Interviewer: A histidine sits on a helix of our target, a DUF4116 domain-containing protein from Clostridioides, facing a nanobody. Both chains are numbered sequentially, without antibody numbering.

The target is: MKYIKDQTEEMCLESIKQNPFTIYYVNEQLDEICREALRQNKNTIEYIKDKEKYLEEFDIKYLKKQGKVREVIAIKENEEWLFTVGCQFKMTKEKFIYRIHTDNGGFNLSLGINVHRKVYLNFLEQFD

The starting nanobody is: EVQLVESGGGLVQAGGSLRLSCVASGITGGLIQMAWYRQPPGNERDWVATIVGSITAYADSVKGRFTVSRDNAKNTLYLQMNSLEPEDTATYYCWDDKRGIWGQGTLVTVSS

Predicted structure:
């Protein structure tokens, strides 16, 4: 799958039935292919190019990248919302709040009042 | 005009406890997205704790000793500080992240 230049829809669907994360290697991410990957595991949204199309259907919450504000993907697992930001995979809300106050690399802590932090915290208000 | 006024600071011996209050006036919509910061003498303002909805997070230096809470009926944010250490000496500030407003601060001095 990984090195196949000419992919058919049937090949992609079969590959996704074996492992839904193979969506990463799909050249043309047709709707049914994306939906099949998401039905098997919502975390495949990370590798879907047109994420916003599927968010409401699969109850995925999403903060779009905005300048220095990083995109955030929120998925509910085992009755708990988990947040993914780059390589920070499936953080709890508490962990995410902690990181936006302490992580120097992604959250610009040097100014005291961080406008990027406000954007993340506003996004987090919808989660209890 | 929205204002935040901290109180409850003072002098306390190491191992002691204090409860800080931050009373908000002129607000609508409650205290949803709030934090405590502190500024040790001669140093920068450091994050202490944040509350967003029902979820709290704490700086490593205070986790397990400090508890942030609020009473929306009184428009008041609290910081319960237990097992105080001399390193906790600072001016403590209430921060309303949603509205972008600081309080005036309350001084906490922990003596050895």
């Amino acid at each position: 799958m990984k090195y196949i230049k000419d992919q058919t829809e049937e090949m992609c669907l079969e590959s996704i039935k074996q492992n839904p994360f193979t969506i990463y290697y799909v050249n043309e991410q047709l709707d049914e292919i994306c939906r099949e990957a998401l039905r098997q595991n919502k975390n495949t949204i990370e590798y879907i190019k047109d994420k916003e199309k599927y968010l409401e259907e699969f109850d995925i919450k999403y903060l779009k990248k905005q300048g220095k504000v990083r995109e955030v993907i929120a998925i509910k697992e085992n009755e708990e919302w988990l947040f993914t930001v780059g390589c920070q995979f499936k953080m709890t809300k508490e962990k995410f709040i902690y990181r936006i106050h302490t992580d120097n690399g992604g959250f610009n802590l040097s100014l005291g009042i961080n406008v990027h932090r406000k954007v993340y915290l506003n996004f987090l208000e919808q989660f209890d | 005009e929205v204002q935040l006024v901290e109180s409850g600071g003072g002098l306390v011996q190491a191992g002691g406890s204090l409860r800080l209050s931050c009373v908000a006036s002129g607000i609508t919509g409650g205290l949803i997205q709030m934090a405590w910061y502190r500024q040790p003498p001669g140093n920068e303002r450091d994050w202490v704790a944040t509350i967003v909805g029902s979820i709290t997070a704490y700086a490593d230096s205070v986790k397990g000793r400090f508890t942030v809470s609020r009473d929306n009926a009184k428009n008041t944010l609290y910081l319960q500080m237990n097992s105080l250490e001399p390193e906790d000496t600072a001016t403590y500030y209430c921060w309303d992240d949603k509205r972008g407003i600081w309080g005036q601060g309350t001084l906490v001095t922990v003596s050895s």

What surrounds that histidine?

Designer: Target His101 lies on a mostly helical surface, with Ile97, Tyr98 and Leu121 offering nonpolar contact and Glu94, Lys118, Glu125 and Asp128 supplying charge. All structures and binding outcomes here are computed estimates, and none has been measured.

Interviewer: Does mutating the binder's aspartate 97 to alanine give the target a stronger partner?

Designer: No, a weaker one is predicted. Asp97, in CDR3, rests against target Leu121, whereas alanine only grazes Leu121 and Lys118. A lone methyl is probably too small to maintain that contact.

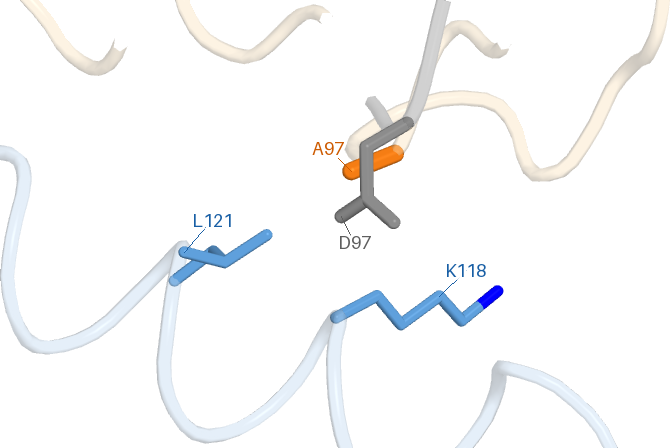
Aspartate 97 to alanine near target Lys118 and Leu121, with the old side chain gray, the new one orange and target residues blue. Each close-up shows one of several predicted models, with close polar atoms joined by dashes; only those that persist from model to model count as bonds in the text.

Interviewer: Does alanine 57 to leucine make a better or a worse binder?

Designer: A much worse one, in the prediction. Ala57, in CDR2, sits against target Ile97, and with leucine no reliable complex emerges. I infer that there is little room here, even for a hydrophobic group.

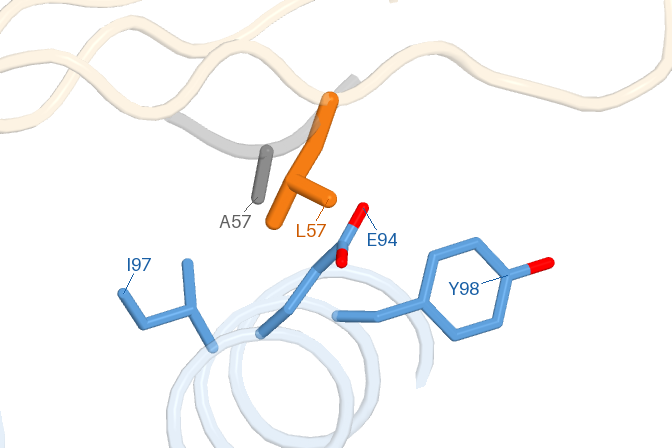
Alanine 57 to leucine beside target Glu94, Ile97 and Tyr98.

Interviewer: With threonine 50 to arginine, would the binder hold on more firmly?

Designer: No, far less firmly, as modelled. Thr50, in CDR2, touches target Ile97 and His101 and hydrogen-bonds to the histidine. The variant has no dependable placement, perhaps because a long, charged side chain cannot fit where the compact threonine does.

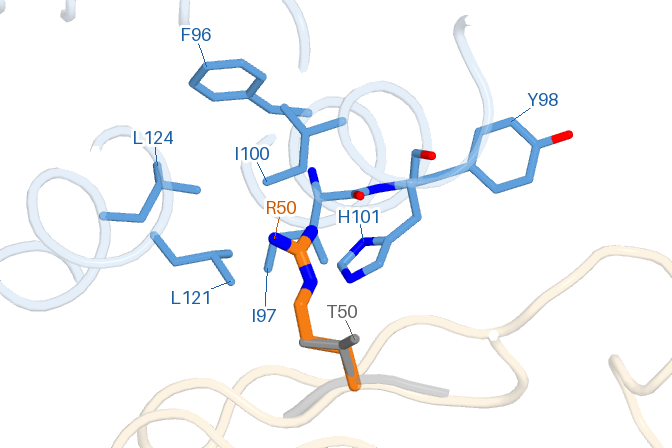
Threonine 50 to arginine, laid onto the parent's pose, near target Ile97, His101 and Leu121.

Interviewer: Isoleucine 32 to lysine, isoleucine 55 to leucine and aspartate 97 to threonine: keep or toss?

Designer: Toss, as predicted binding worsens. In CDR1, Lys32 hardly reaches target Glu125, which Ile32 lies against, despite the opposite charges. In CDR2, Leu55 keeps target Lys93 but loses Glu94 and Ile97, while Thr97 touches target Lys118 and Leu121. The lost packing may matter, but this variant cannot separate the mutations.

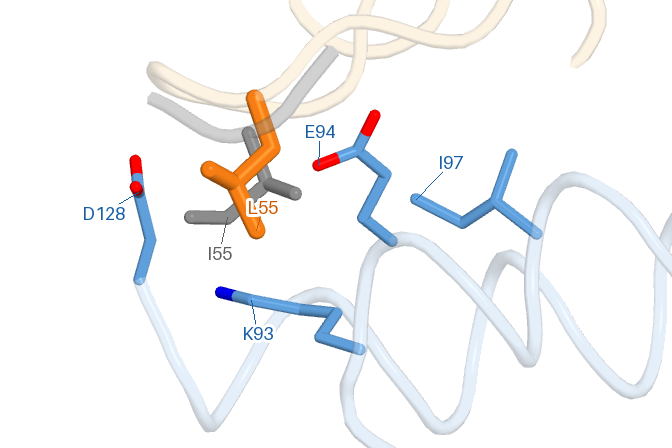
Isoleucine 55 to leucine near target Lys93, Glu94 and Ile97.

Interviewer: Would valine 52 to leucine, tyrosine 58 to asparagine and lysine 98 to tyrosine change binding?

Designer: Yes, it is predicted to be much weaker, with no trustworthy pose. In the parent sequence, Val52 contacts target Ile97 and Glu125 and makes a backbone hydrogen bond with Lys93, while Tyr58 only brushes target Tyr98. Binder Lys98 forms a salt bridge with target Glu125 that tyrosine cannot replace, which is one possible cause.

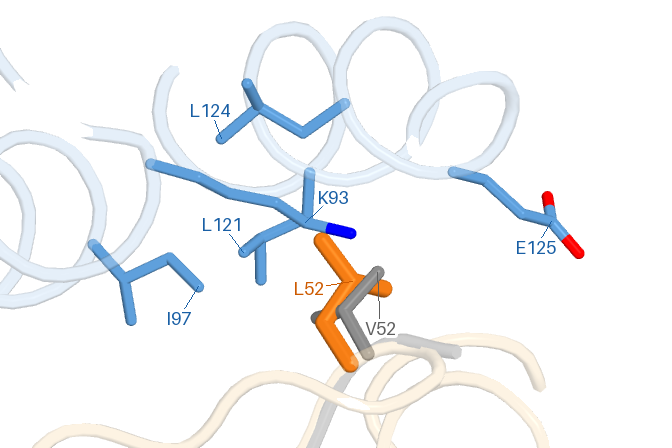
Valine 52 to leucine among target Lys93, Ile97, Leu121 and Glu125.

Interviewer: Do threonine 28 to asparagine, isoleucine 55 to leucine and threonine 56 to isoleucine raise, lower or preserve binding?

Designer: They lower predicted binding. Position 28 has no lasting target contact either way, and position 56 stays at the fringe of target Glu94. Leu55 again loses Glu94, so its shape may suit this spot less well. New contacts from binder Thr50 and Val52 to target Leu121 do not rescue the variant.

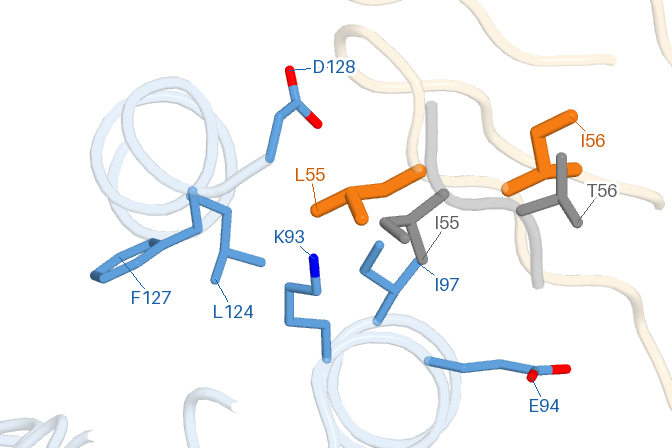
Isoleucine 55 to leucine and threonine 56 to isoleucine near target Lys93, Glu94 and Ile97.

Interviewer: Do serine 54 to asparagine, alanine 57 to valine and lysine 98 to proline make a stronger partner?

Designer: No, a weaker one is expected, and its placement is uncertain. Ser54 hydrogen-bonds to target Asp128 in the parent sequence. Valine may crowd position 57, and proline gives up the salt bridge while constraining the CDR3 backbone. Any of these could contribute.

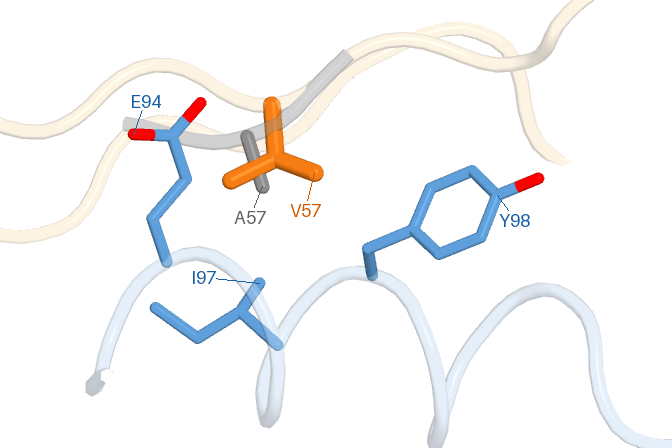
Alanine 57 to valine beside target Glu94, Ile97 and Tyr98.

Interviewer: Is the binder better or worse with aspartate 97 to threonine alone?

Designer: Better, by prediction, and this becomes the parent sequence. Thr97 still rests on target Leu121, and binder Trp102 loses its contact with target Ile113, so the contacts alone do not explain the gain. An uncharged side chain with more bulk than alanine plausibly suits the leucine. The earlier loss with Thr97 therefore points to the accompanying mutations at 32 and 55.

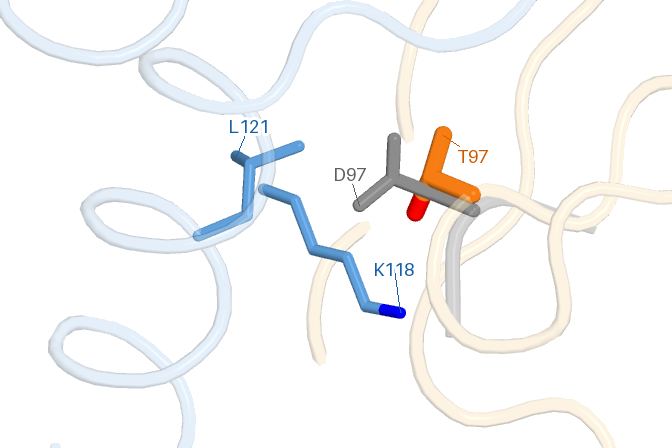
Aspartate 97 to threonine beside target Lys118 and Leu121.

Interviewer: Would isoleucine 32 to glutamate, glutamine 33 to histidine and serine 54 to lysine give a firmer hold?

Designer: No, the predicted hold is far looser, and no convincing complex forms. In the parent sequence, Ile32 touches target Glu125, Gln33 hydrogen-bonds to Asn122 and Glu125, and Ser54 bonds to Asp128. Glutamate at 32 could repel Glu125, though that mutation is not isolated.

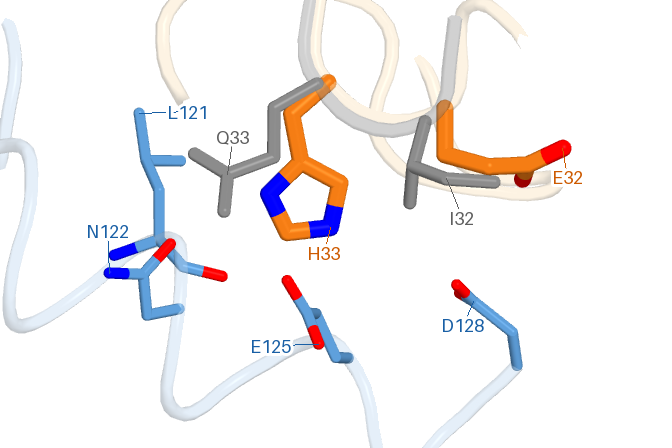
Glutamine 33 to histidine and isoleucine 32 to glutamate near target Leu121, Asn122 and Glu125.

Interviewer: Keep or toss threonine 56 to lysine, tyrosine 58 to leucine and threonine 97 to lysine?

Designer: Toss. Computed binding falls sharply and the pose is unreliable. Thr56 and Tyr58 make only marginal contact, but Thr97 lies on target Leu121. A lysine there would bring positive charge toward target Arg117 and Lys118, a possible liability.

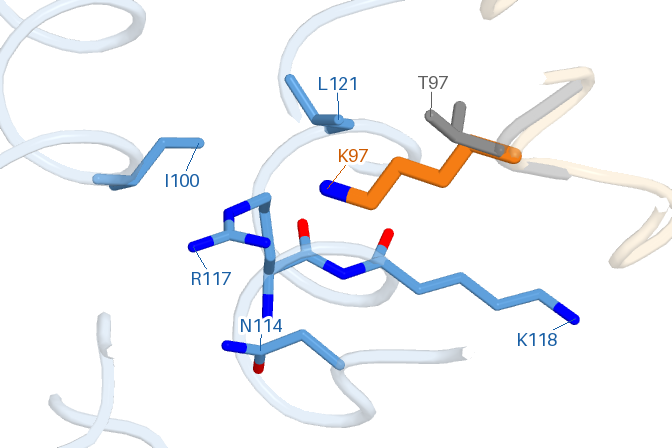
Threonine 97 to lysine, laid onto the parent's pose, near target Arg117, Lys118 and Leu121.

Interviewer: Do threonine 50 to tyrosine, valine 52 to threonine and glycine 53 to leucine make any difference?

Designer: Yes, modelled binding is far weaker, without a settled pose. Thr50 and Val52 both meet target Ile97 in the parent sequence, while Gly53 skims Asp128. Tyrosine may overfill the space by target His101, and threonine at 52 puts a hydroxyl into a largely nonpolar contact.

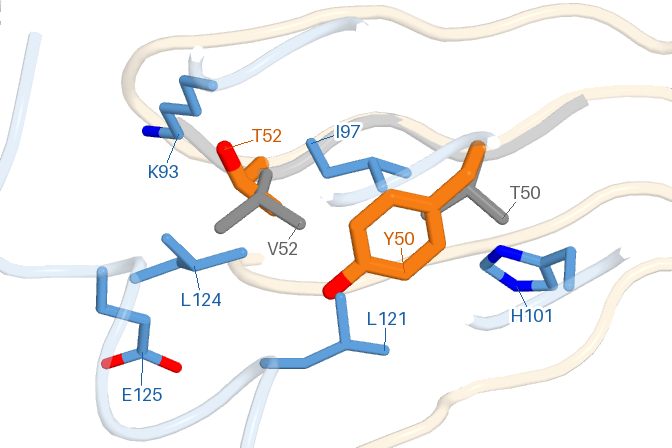
Valine 52 to threonine and threonine 50 to tyrosine, laid onto the parent's pose, near target Lys93, Ile97 and His101.

Interviewer: What do valine 52 to isoleucine, glycine 53 to isoleucine and isoleucine 55 to proline do to binding?

Designer: They lower it greatly in the prediction, leaving no credible arrangement. This CDR2 stretch normally lies along target Lys93, Glu94 and Ile97. Added branching and a rigid proline might distort the loop, but I cannot single out one mutation.

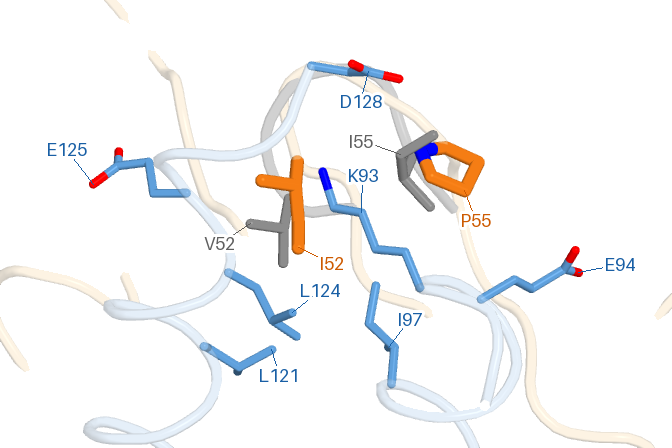
Valine 52 to isoleucine and isoleucine 55 to proline near target Lys93, Glu94 and Ile97.

Interviewer: Does the target get a stronger partner from isoleucine 32 to tyrosine, threonine 97 to valine and glycine 100 to arginine?

Designer: No, a far weaker one is computed, with its position unresolved. The mutations put a large ring where Ile32 meets target Glu125, remove the hydroxyl beside target Leu121, and add charge at a CDR3 position with no steady contact. The contacts do not reveal which matters.

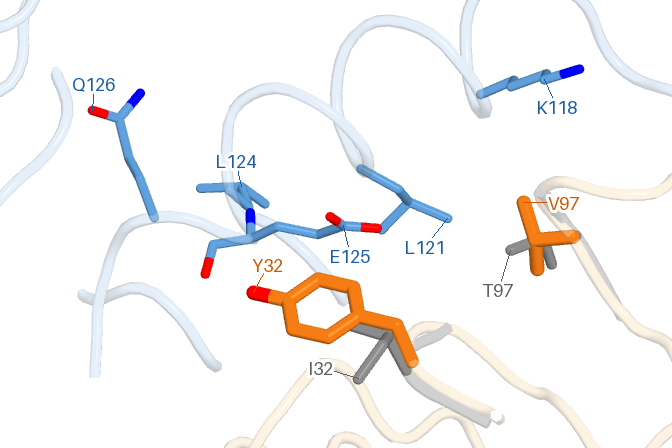
Isoleucine 32 to tyrosine and threonine 97 to valine, laid onto the parent's pose, near target Lys118, Leu121 and Glu125.

Interviewer: Is alanine 57 to arginine better or worse?

Designer: Much worse, as predicted, with no reliable docking. Ala57 now nestles against target Ile97 and Tyr98. Since leucine and arginine each fare badly alone despite their different chemistry, size is the likely problem.

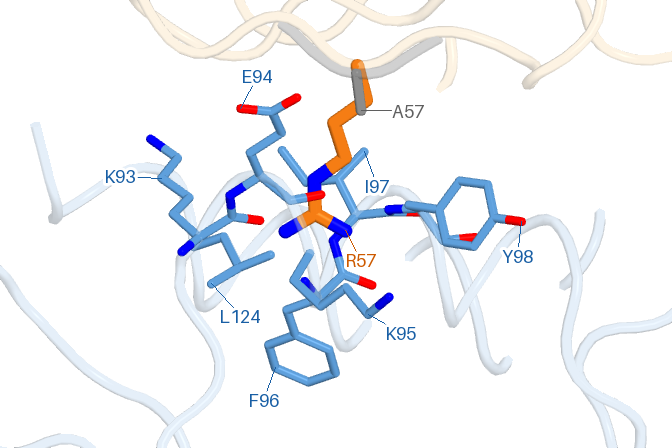
Alanine 57 to arginine, laid onto the parent's pose, near target Glu94, Ile97 and Tyr98.

Interviewer: Would glutamine 33 to valine, glycine 53 to arginine and glycine 100 to serine tighten the hold?

Designer: Yes, the modelled hold is firmer, and all three carry forward. Val33 gives up glutamine's hydrogen bonds but still touches target Leu121 and Glu125. Arg53 lies along the acidic Glu125 and Asp128, which glycine hardly reaches, and Ser100 gains a hydrogen bond to target Lys118. Together these seem to outweigh the losses, which include binder Tyr37's bond to target Arg117.

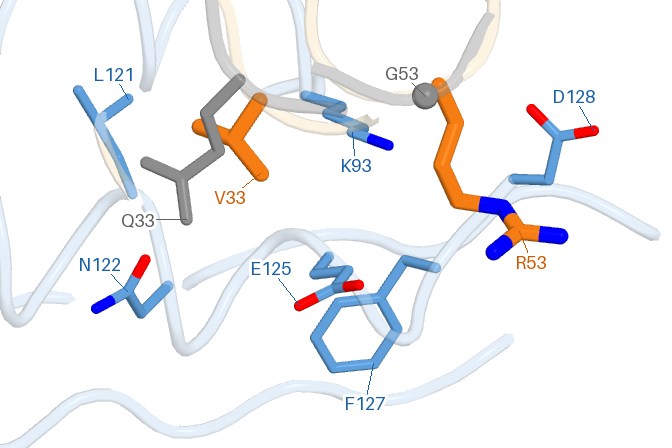
Glutamine 33 to valine and glycine 53 to arginine near target Leu121, Asn122, Glu125 and Asp128.

Interviewer: Valine 33 to isoleucine, isoleucine 55 to valine and threonine 56 to valine: keep or toss?

Designer: Keep. Predicted binding improves, giving a new parent sequence. Ile33 stays on target Leu121 but leaves Glu125. Val55 retains target Lys93 and Glu94 and regains Ile97, Val56 remains peripheral, and binder Thr50 picks up target Leu121. A closer nonpolar fit is a reasonable inference for the set as a whole.

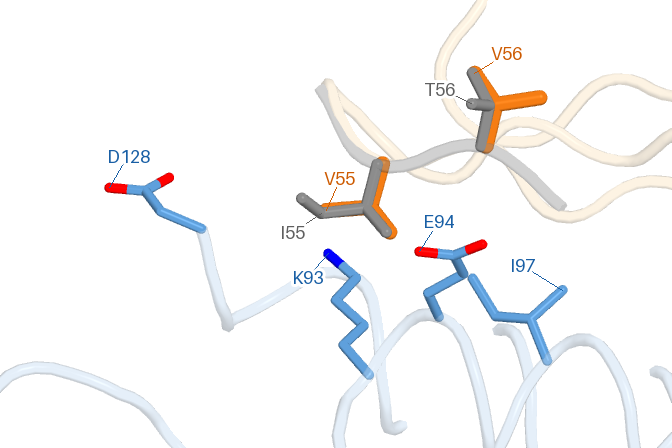
Isoleucine 55 to valine and threonine 56 to valine near target Lys93, Glu94 and Ile97.

Interviewer: Would arginine 53 to tyrosine, lysine 98 to glutamate and serine 100 to histidine alter binding?

Designer: Yes, it is expected to weaken greatly, and no dependable complex appears. In the parent sequence, Arg53 forms a salt bridge with target Asp128, Lys98 forms one with Glu125, and Ser100 bonds to Lys118. Removing both positive charges and adding a negative one probably sets the binder against this acidic patch.

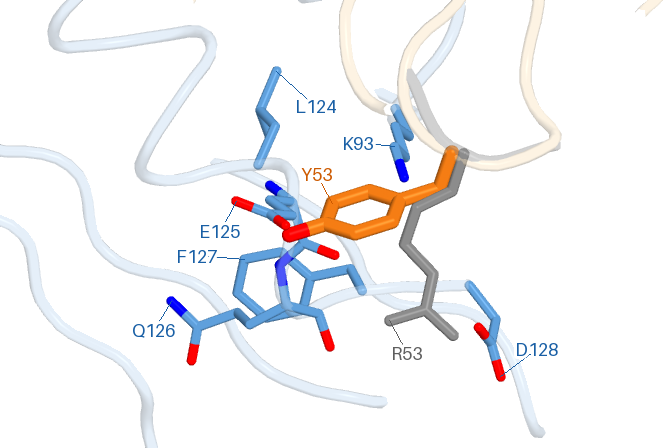
Arginine 53 to tyrosine, laid onto the parent's pose, near target Glu125 and Asp128.

Interviewer: Does isoleucine 33 to aspartate raise, lower or preserve binding?

Designer: It lowers predicted binding sharply, and the binder adopts a different pose. Ile33 rests on target Leu121, whereas Asp33 ends up hydrogen-bonded to target Tyr47 and close to the like charge of Glu46. A carboxylate presumably suits neither Leu121 nor nearby Glu125 at the original site.

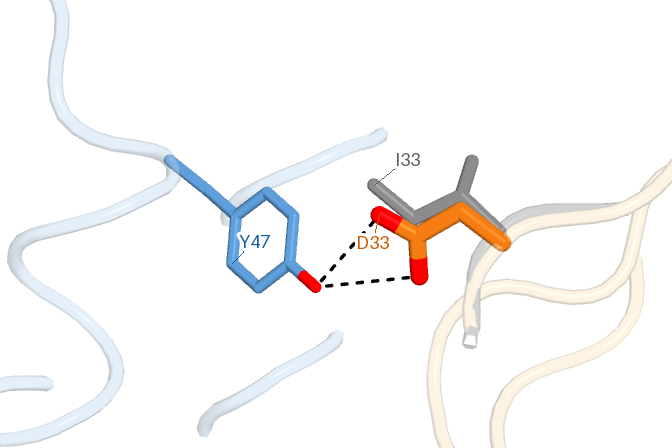
Isoleucine 33 to aspartate, with the old binder laid onto the new pose, beside target Tyr47.

Interviewer: Which design comes out best overall?

Designer: The one carrying Ile33, Arg53, Val55, Val56, Thr97 and Ser100. It is predicted to bind far better than the start, with a confidently modelled interface.

Its sequence is: EVQLVESGGGLVQAGGSLRLSCVASGITGGLIIMAWYRQPPGNERDWVATIVRSVVAYADSVKGRFTVSRDNAKNTLYLQMNSLEPEDTATYYCWDTKRSIWGQGTLVTVSS

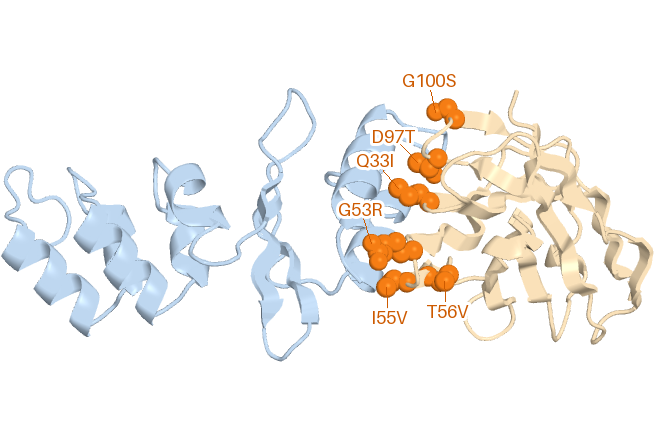
The whole final complex, with the target pale blue, the binder pale orange and side chains that differ from the start as orange spheres.

Interviewer: What does this target want from a binder?

Designer: The predictions favor compact side chains against target Ile97, Tyr98 and His101: binder Thr50, Val52, Val55 and especially the small Ala57. They favor uncharged, branched residues over target Leu121, namely Ile33 and Thr97. Around that core, Arg53 and Lys98 offer positive charge to target Asp128 and Glu125, and Ser100 offers a hydroxyl to Lys118, although these roles are inferred from combined mutations.

The framework also takes part, though no variant mutates it. Binder Trp47 covers target Tyr98 and His101, Asp60 bonds to Tyr98, and Lys63 pairs with Glu94. Binder Tyr37 and Trp102 join CDR3's Trp95 against target Ile113.

The predictions disfavor large side chains at binder positions 50 and 57, aspartate at 33, alanine at 97, and combinations that strip positive charge from beside the target's acidic patch.